# Varying a nanobody against HPr

The target is the bacterial phosphocarrier protein HPr.

Target sequence: MPQALSRTVTIVNRLGLHARAAAKFVKTAGQFSAQTFVSRKGQEVSGVSIMGLMMLAAAPGTQIEIRTLGDDAEAALSALTDLVERKFDED

Starting nanobody, numbered sequentially rather than by an antibody scheme: QLQLVESGGGLVQAGGSMRLSCAASGTIGDYMMGWHRQAPGKQRELVAKIFRSYTKYDDSVKGRFTISRDNTKNTVYLQMNSLKVEDTAVYYCAALEVYSLPGAYWGQGTQVTVSS

Folding the sequences together gives this model.
Amino acid sequence: MPQALSRTVTIVNRLGLHARAAAKFVKTAGQFSAQTFVSRKGQEVSGVSIMGLMMLAAAPGTQIEIRTLGDDAEAALSALTDLVERKFDED
Amino acid sequence: QLQLVESGGGLVQAGGSMRLSCAASGTIGDYMMGWHRQAPGKQRELVAKIFRSYTKYDDSVKGRFTISRDNTKNTVYLQMNSLKVEDTAVYYCAALEVYSLPGAYWGQGTQVTVSS
């Protein structure tokens, strides 16, 4: 069984983890078979739930933890980390 | 619109080696790149794929084939060693979208023929 991988990343886009950013995160996570979870301040949500992600209220400058589990967990974590760090391709 | 052009195929004796190249018309870093093959009368099947440090191989080629990429040249390679007659096929390069709508781009293919 592959072990879970995780990485903490800082939200750097202007609007934070708002609806459009959350939707892009969910769409990107869905390209992999790995399960994805995101947590902030002790609250963990599914990485494929737009409502869940928005409920984290991750504003610019705050940190989230992305956790992936599955055969392609490393690829998924790398892709999602990069998406956050490039400001969800919205600036 | 990513265009892919394969090269490097040809005739090789069993036990030999061959390297395939796939030149892309644009940056490939945001794609899951892969090699597929189709033998006569068979369905196209995945041979190997690569996304960043993640690679996956079909069991029939594991240990003999190596996929790699050079993002600065927008090129993906398939190093094929210890070739067998059953590796004979048309080999296709593919690029699969990761961040946008699902979709794939395919090359025209390059023939690999392994003779005994």

All structures and binding outcomes here are computed predictions, not measurements.

## Round 1: Glu97→His

Glu97, in the nanobody's CDR3 loop, only grazes HPr's Gln31. Does histidine here reduce predicted binding?

Result: No, it increases it, and this variant becomes the reference, the design each round builds on until another beats it.

His97 lightly brushes HPr's Lys27 and Gln31, too little contact to explain the gain.

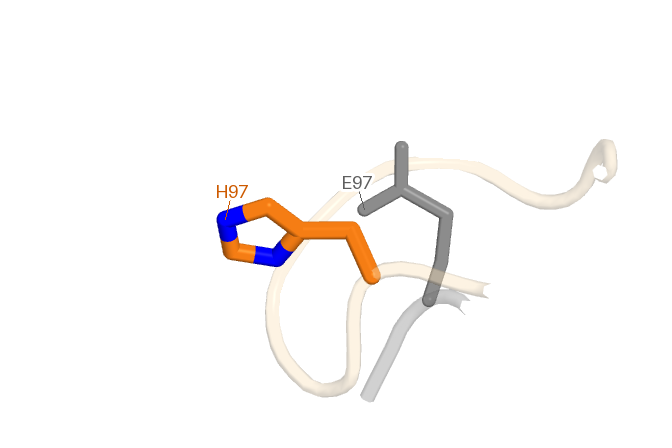
Glu97→His is shown with the old side chain gray and the new orange, while HPr residues, blue in other close-ups, are too distant to draw. Dashes in these pictures mark polar contacts in a single prediction; the text counts only contacts that most of the models share.

## Round 2: Tyr99→Val and Ser100→Trp

In CDR3, Tyr99 rests against HPr's Thr28, Ala79, Leu83 and Arg86, while Ser100's backbone hydrogen-bonds to HPr's Lys27. Do these replacements hurt or help predicted binding?

Result: They hurt badly.

No reliable complex emerges. Valine may be too short to fill tyrosine's place, or tryptophan too bulky.

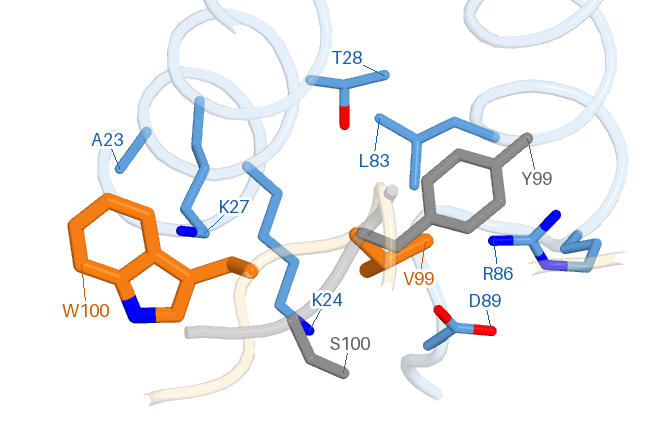
Tyr99→Val and Ser100→Trp appear beside HPr's Lys27, Thr28, Leu83 and Arg86.

## Round 3: Asp30→Asn and Arg52→Gly

Asp30 in CDR1 and Arg52 in CDR2 form salt bridges with HPr's Arg86 and Asp82, respectively. Is modelled binding worse or better with these replacements?

Result: Far worse.

The nanobody's placement becomes uncertain, plausibly because neither neutral residue can keep its salt bridge.

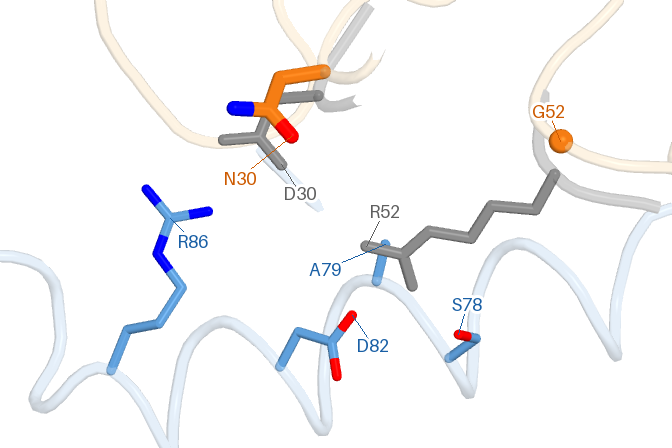
Asp30→Asn and Arg52→Gly appear with HPr's Ser78, Asp82 and Arg86.

## Round 4: His97→Ser and Tyr99→Glu

His97 skims HPr's Lys27 and Gln31, while Tyr99 lies against its helices. Do these replacements reduce predicted binding?

Result: Yes, sharply.

No convincing binding arrangement remains. Glutamate probably suits the nonpolar surface of HPr's Ala79 and Leu83 poorly, though serine may contribute.

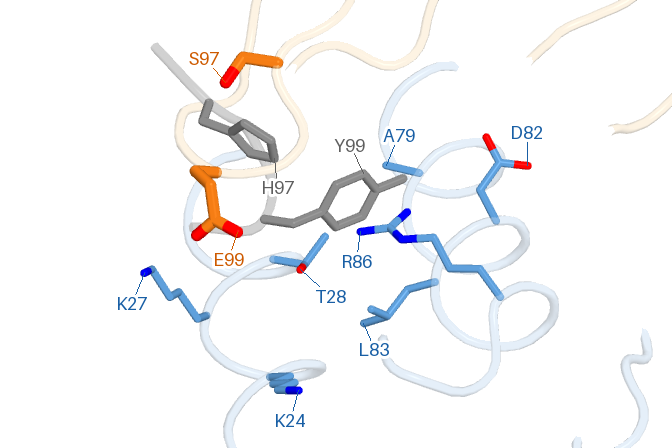
His97→Ser and Tyr99→Glu are shown with HPr's Lys27, Ala79 and Leu83.

## Round 5: Asp30→Gln and Leu96→Asn

Asp30 pairs with HPr's Arg86, and Leu96 in CDR3 just reaches HPr's Gln31. Do two amide side chains hurt or help predicted binding?

Result: They help greatly, and both join His97 in the reference.

Gln30 hydrogen-bonds to HPr's Arg86, while Asn96 hydrogen-bonds to HPr's Lys27 and leans on its Gln31. The nanobody's Lys49 also gains a bond to that glutamine's backbone, although its Phe51 loses some packing. The added polar contacts probably outweigh the losses.

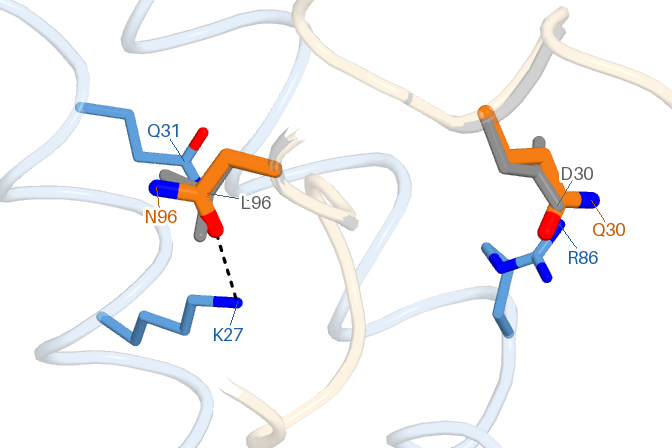
Asp30→Gln and Leu96→Asn appear with HPr's Lys27, Gln31 and Arg86, the old nanobody overlaid on the new pose.

## Round 6: Asn96→Asp and Val98→Pro

Asn96 hydrogen-bonds to HPr's Lys27, and nearby Val98 bonds through its backbone to HPr's Thr28. Is computed binding worse or better after both replacements?

Result: Much worse.

The complex cannot be placed reliably. Proline restricts the backbone and lacks an amide hydrogen, so it may distort CDR3.

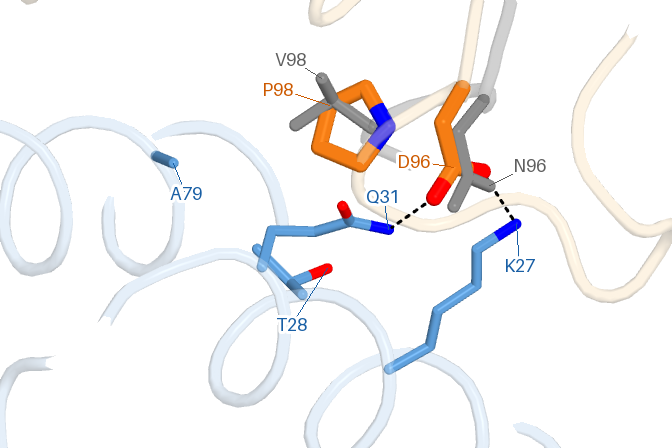
Asn96→Asp and Val98→Pro appear beside HPr's Lys27, Thr28 and Gln31.

## Round 7: Arg52→Tyr and Tyr54→Gln

In CDR2, Arg52 pairs with HPr's Asp82, while Tyr54 contacts HPr's Phe32, Asp72 and Ala75. Do these replacements reduce predicted binding?

Result: Yes, severely.

No trustworthy fit is found, perhaps because position 52 loses its charge as position 54 loses its ring.

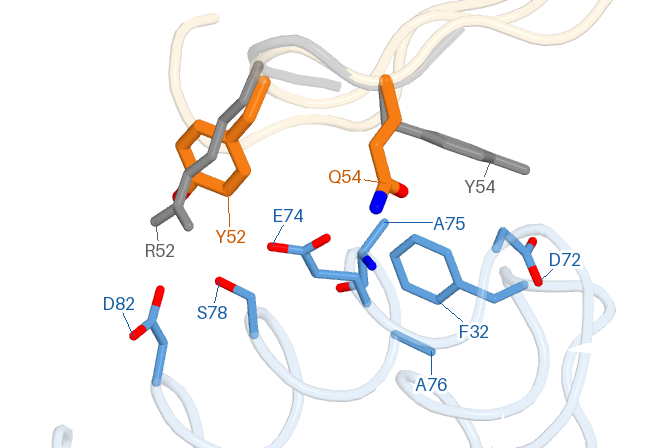
Arg52→Tyr and Tyr54→Gln are overlaid on the earlier pose beside HPr's Phe32, Asp72 and Asp82.

## Round 8: Met32→Ile and Asn96→Asp

Met32 in CDR1 sits against HPr's Phe32, and Asn96 contacts HPr's Lys27 and Gln31. Do these modest replacements hurt or help modelled binding?

Result: They hurt greatly.

The binding geometry becomes uncertain. Branched isoleucine may fit less well than flexible methionine, but the two effects cannot be separated.

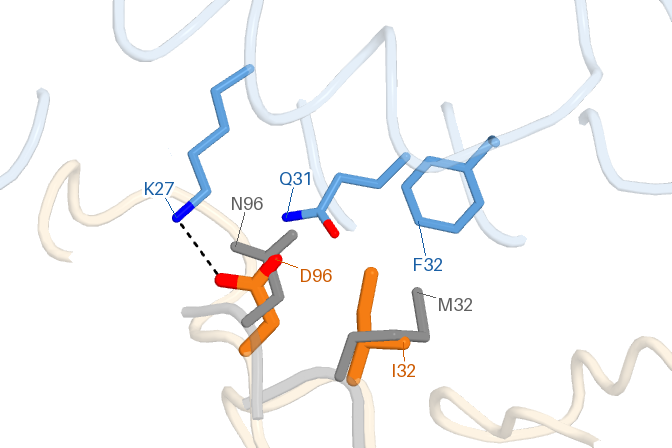
Met32→Ile and Asn96→Asp are drawn with HPr's Lys27, Gln31 and Phe32.

## Round 9: Arg52→Leu and Ser100→Gly

Arg52 bridges to HPr's Asp82, and Ser100's backbone bonds to HPr's Lys27. Is predicted binding worse or better with this pair?

Result: Far worse.

No dependable complex forms. Leucine cannot make a salt bridge, and glycine may loosen CDR3.

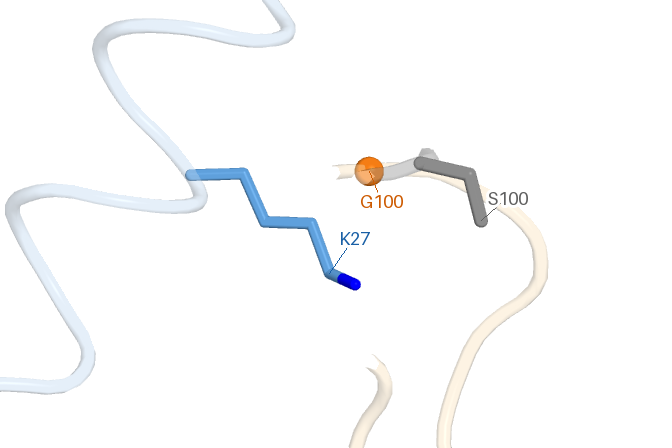
Ser100→Gly is shown beside HPr's Lys27.

## Round 10: Arg52→Gly and Val98→Pro

Arg52 pairs with HPr's Asp82, while Val98's backbone bonds to HPr's Thr28. Do these replacements reduce computed binding?

Result: Yes, drastically.

The nanobody finds no clear position. The lost charge, a constrained CDR3 or both could be responsible.

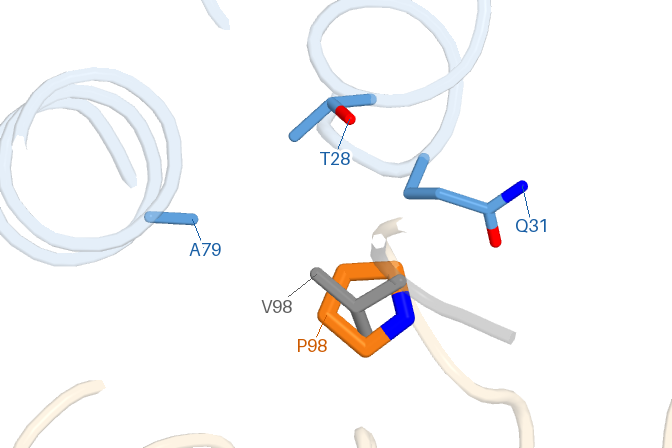
Val98→Pro appears with HPr's Thr28, Gln31 and Ala79.

## Round 11: Tyr54→Phe and Leu101→Phe

Tyr54 hydrogen-bonds to HPr's Asp72, and Leu101 in CDR3 nestles against HPr's Arg20, Ala23 and Lys24. Do two phenylalanines hurt or help predicted binding?

Result: They hurt badly.

Phe54 touches HPr's Asp71, Asp72 and Ala75 but loses the hydrogen bond and the packing against HPr's Phe32. Phe101 shifts onto HPr's Lys27, and the nanobody's Gln30, Lys49 and Asn96 lose hydrogen bonds. The missing hydroxyl or the added bulk may unsettle the wider interface.

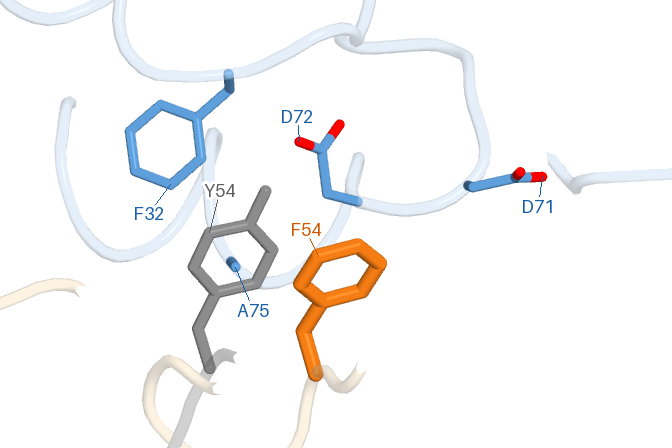
Tyr54→Phe appears among HPr's Phe32, Asp71, Asp72 and Ala75.

## Round 12: Gln30→Asp and Phe51→Trp

Gln30 hydrogen-bonds to HPr's Arg86, while Phe51 in CDR2 scarcely reaches HPr's Phe32 and Ala79. Is modelled binding worse or better with these replacements?

Result: Better, and both enter the reference.

Asp30 restores the salt bridge, and Trp51 spreads across HPr's Phe32, Ala75, Ser78 and Ala79. The nanobody's Arg52 and Tyr99 gain hydrogen bonds to HPr's Ser78 and Asp82, respectively. Both charge pairing and fuller packing could contribute.

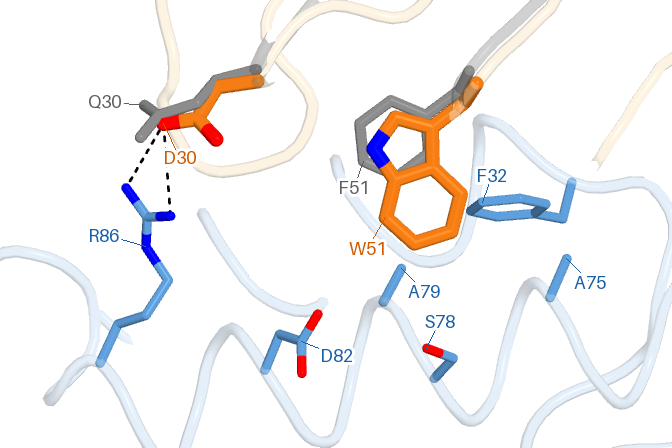
Gln30→Asp and Phe51→Trp appear with HPr's Phe32, Ala75, Ala79 and Arg86.

## Round 13: Met32→Phe and Asn96→Asp

Met32 touches HPr's Phe32, and Asn96 hydrogen-bonds to HPr's Lys27. Do these replacements reduce predicted binding?

Result: Yes, they reduce it.

The new ring meets HPr's Gln31 and Phe32, and Asp96 forms a salt bridge with HPr's Lys27. These seemingly favorable contacts do not explain the decline.

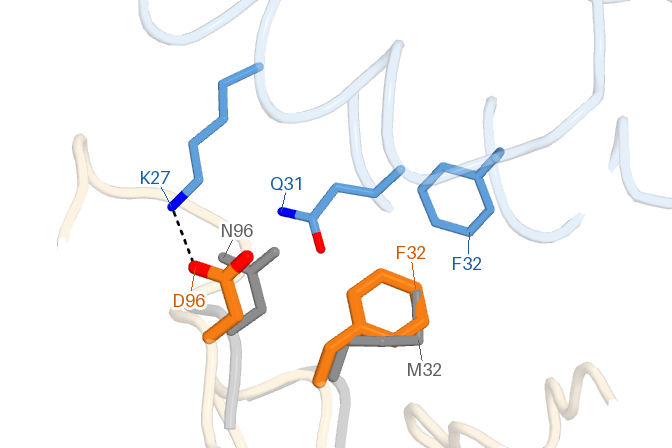
Met32→Phe and Asn96→Asp appear beside HPr's Lys27, Gln31 and Phe32.

## Round 14: Met32→Pro and Val98→Ser

Met32 rests on HPr's Phe32, and Val98's backbone bonds to HPr's Thr28. Does this pair hurt or help computed binding?

Result: It hurts severely.

No credible arrangement emerges. Proline may bend CDR1, while serine may support CDR3's shape less well than valine.

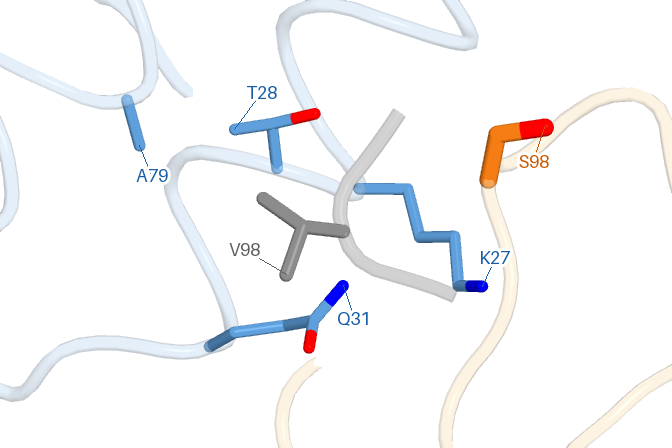
Val98→Ser is overlaid on the earlier pose near HPr's Lys27, Thr28 and Gln31.

## Round 15: Tyr54→Arg and His97→Tyr

Tyr54 lies against HPr's Phe32, Asp72 and Ala75, while His97's backbone bonds to HPr's Lys27 and Gln31. Is predicted binding worse or better with these replacements?

Result: Much worse.

The fit becomes unreliable. Despite nearby acidic groups, arginine may substitute poorly for a flat ring, or Tyr97 may crowd CDR3.

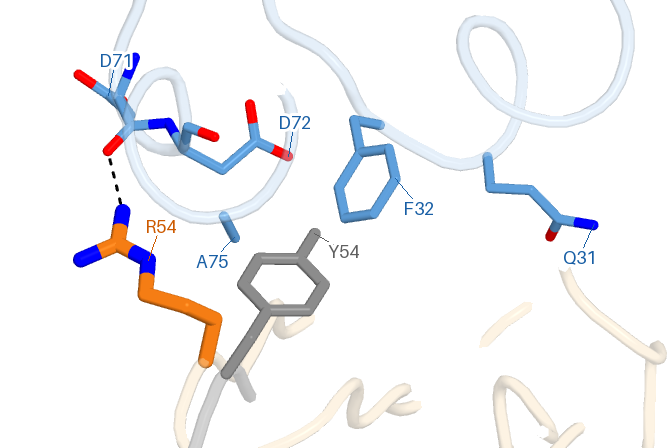
Tyr54→Arg appears with HPr's Phe32, Asp71, Asp72 and Ala75.

## Round 16: Asp30→Tyr and Val98→Pro

Asp30 pairs with HPr's Arg86, and Val98's backbone bonds to HPr's Thr28. Do these replacements reduce modelled binding?

Result: Yes, steeply.

As with the other Pro98 variants, no reliable complex appears. That casts suspicion on proline, though the lost charge at position 30 may also matter.

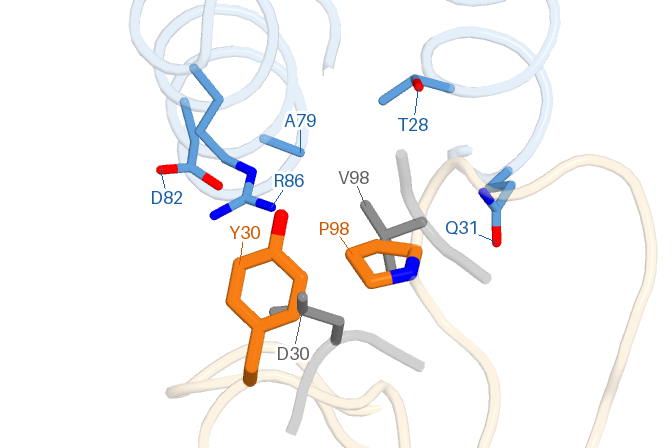
Asp30→Tyr and Val98→Pro are drawn with HPr's Thr28, Asp82 and Arg86.

## Round 17: Met32→Ile and Leu101→Gly

Met32 contacts HPr's Phe32, and Leu101 covers HPr's Ala23 and Lys24. Do these replacements hurt or help predicted binding?

Result: They hurt.

Ile32 meets HPr's Gln31 instead, and Gly101 makes a backbone hydrogen bond to HPr's Lys27. The new contacts probably cannot offset the lost nonpolar packing.

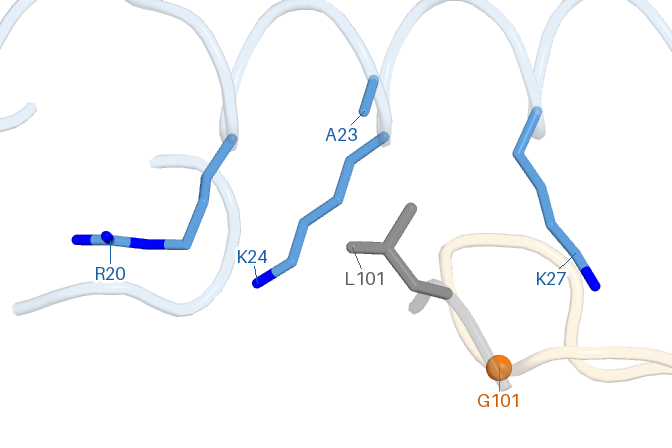
Leu101→Gly appears beside HPr's Arg20, Ala23, Lys24 and Lys27.

## The best design: Phe51→Trp, Leu96→Asn and Glu97→His

The round 12 reference ranks highest, with a confidently modelled interface and far better predicted binding than the start. Position 30 is back to aspartate.

Final sequence: QLQLVESGGGLVQAGGSMRLSCAASGTIGDYMMGWHRQAPGKQRELVAKIWRSYTKYDDSVKGRFTISRDNTKNTVYLQMNSLKVEDTAVYYCAANHVYSLPGAYWGQGTQVTVSS

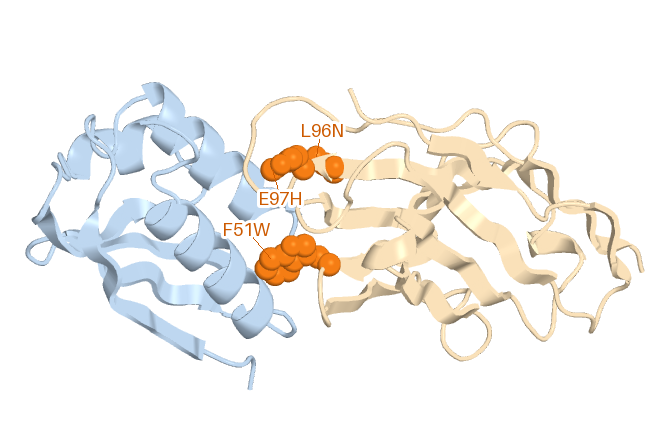
The whole complex shows HPr in pale blue and the nanobody in pale orange, with side chains that differ from the start as orange spheres.

## What HPr wants from a binder

Along one HPr helix, the predictions favor complementary charges: nanobody Asp30 opposite HPr's Arg86, where glutamine also serves, and nanobody Arg52 opposite HPr's Asp82. They also favor large aromatics. The nanobody's Trp51 and Tyr54 cover the patch around HPr's Phe32 and Ala75, alongside its flexible Met32, while its Tyr99 lies across HPr's Asp82, Leu83 and Arg86. Both tyrosines add hydrogen bonds.

Facing HPr's Lys27, Thr28 and Gln31, the favored CDR3 bonds largely through its backbone. It carries polar Asn96, histidine rather than glutamate at 97, and Leu101 for packing.

The predictions argue against removing the nanobody's Arg52, replacing Tyr54 or Tyr99, putting proline at 32 or 98, or resizing Leu101. Those replacements all come in pairs, so each individual warning remains an inference.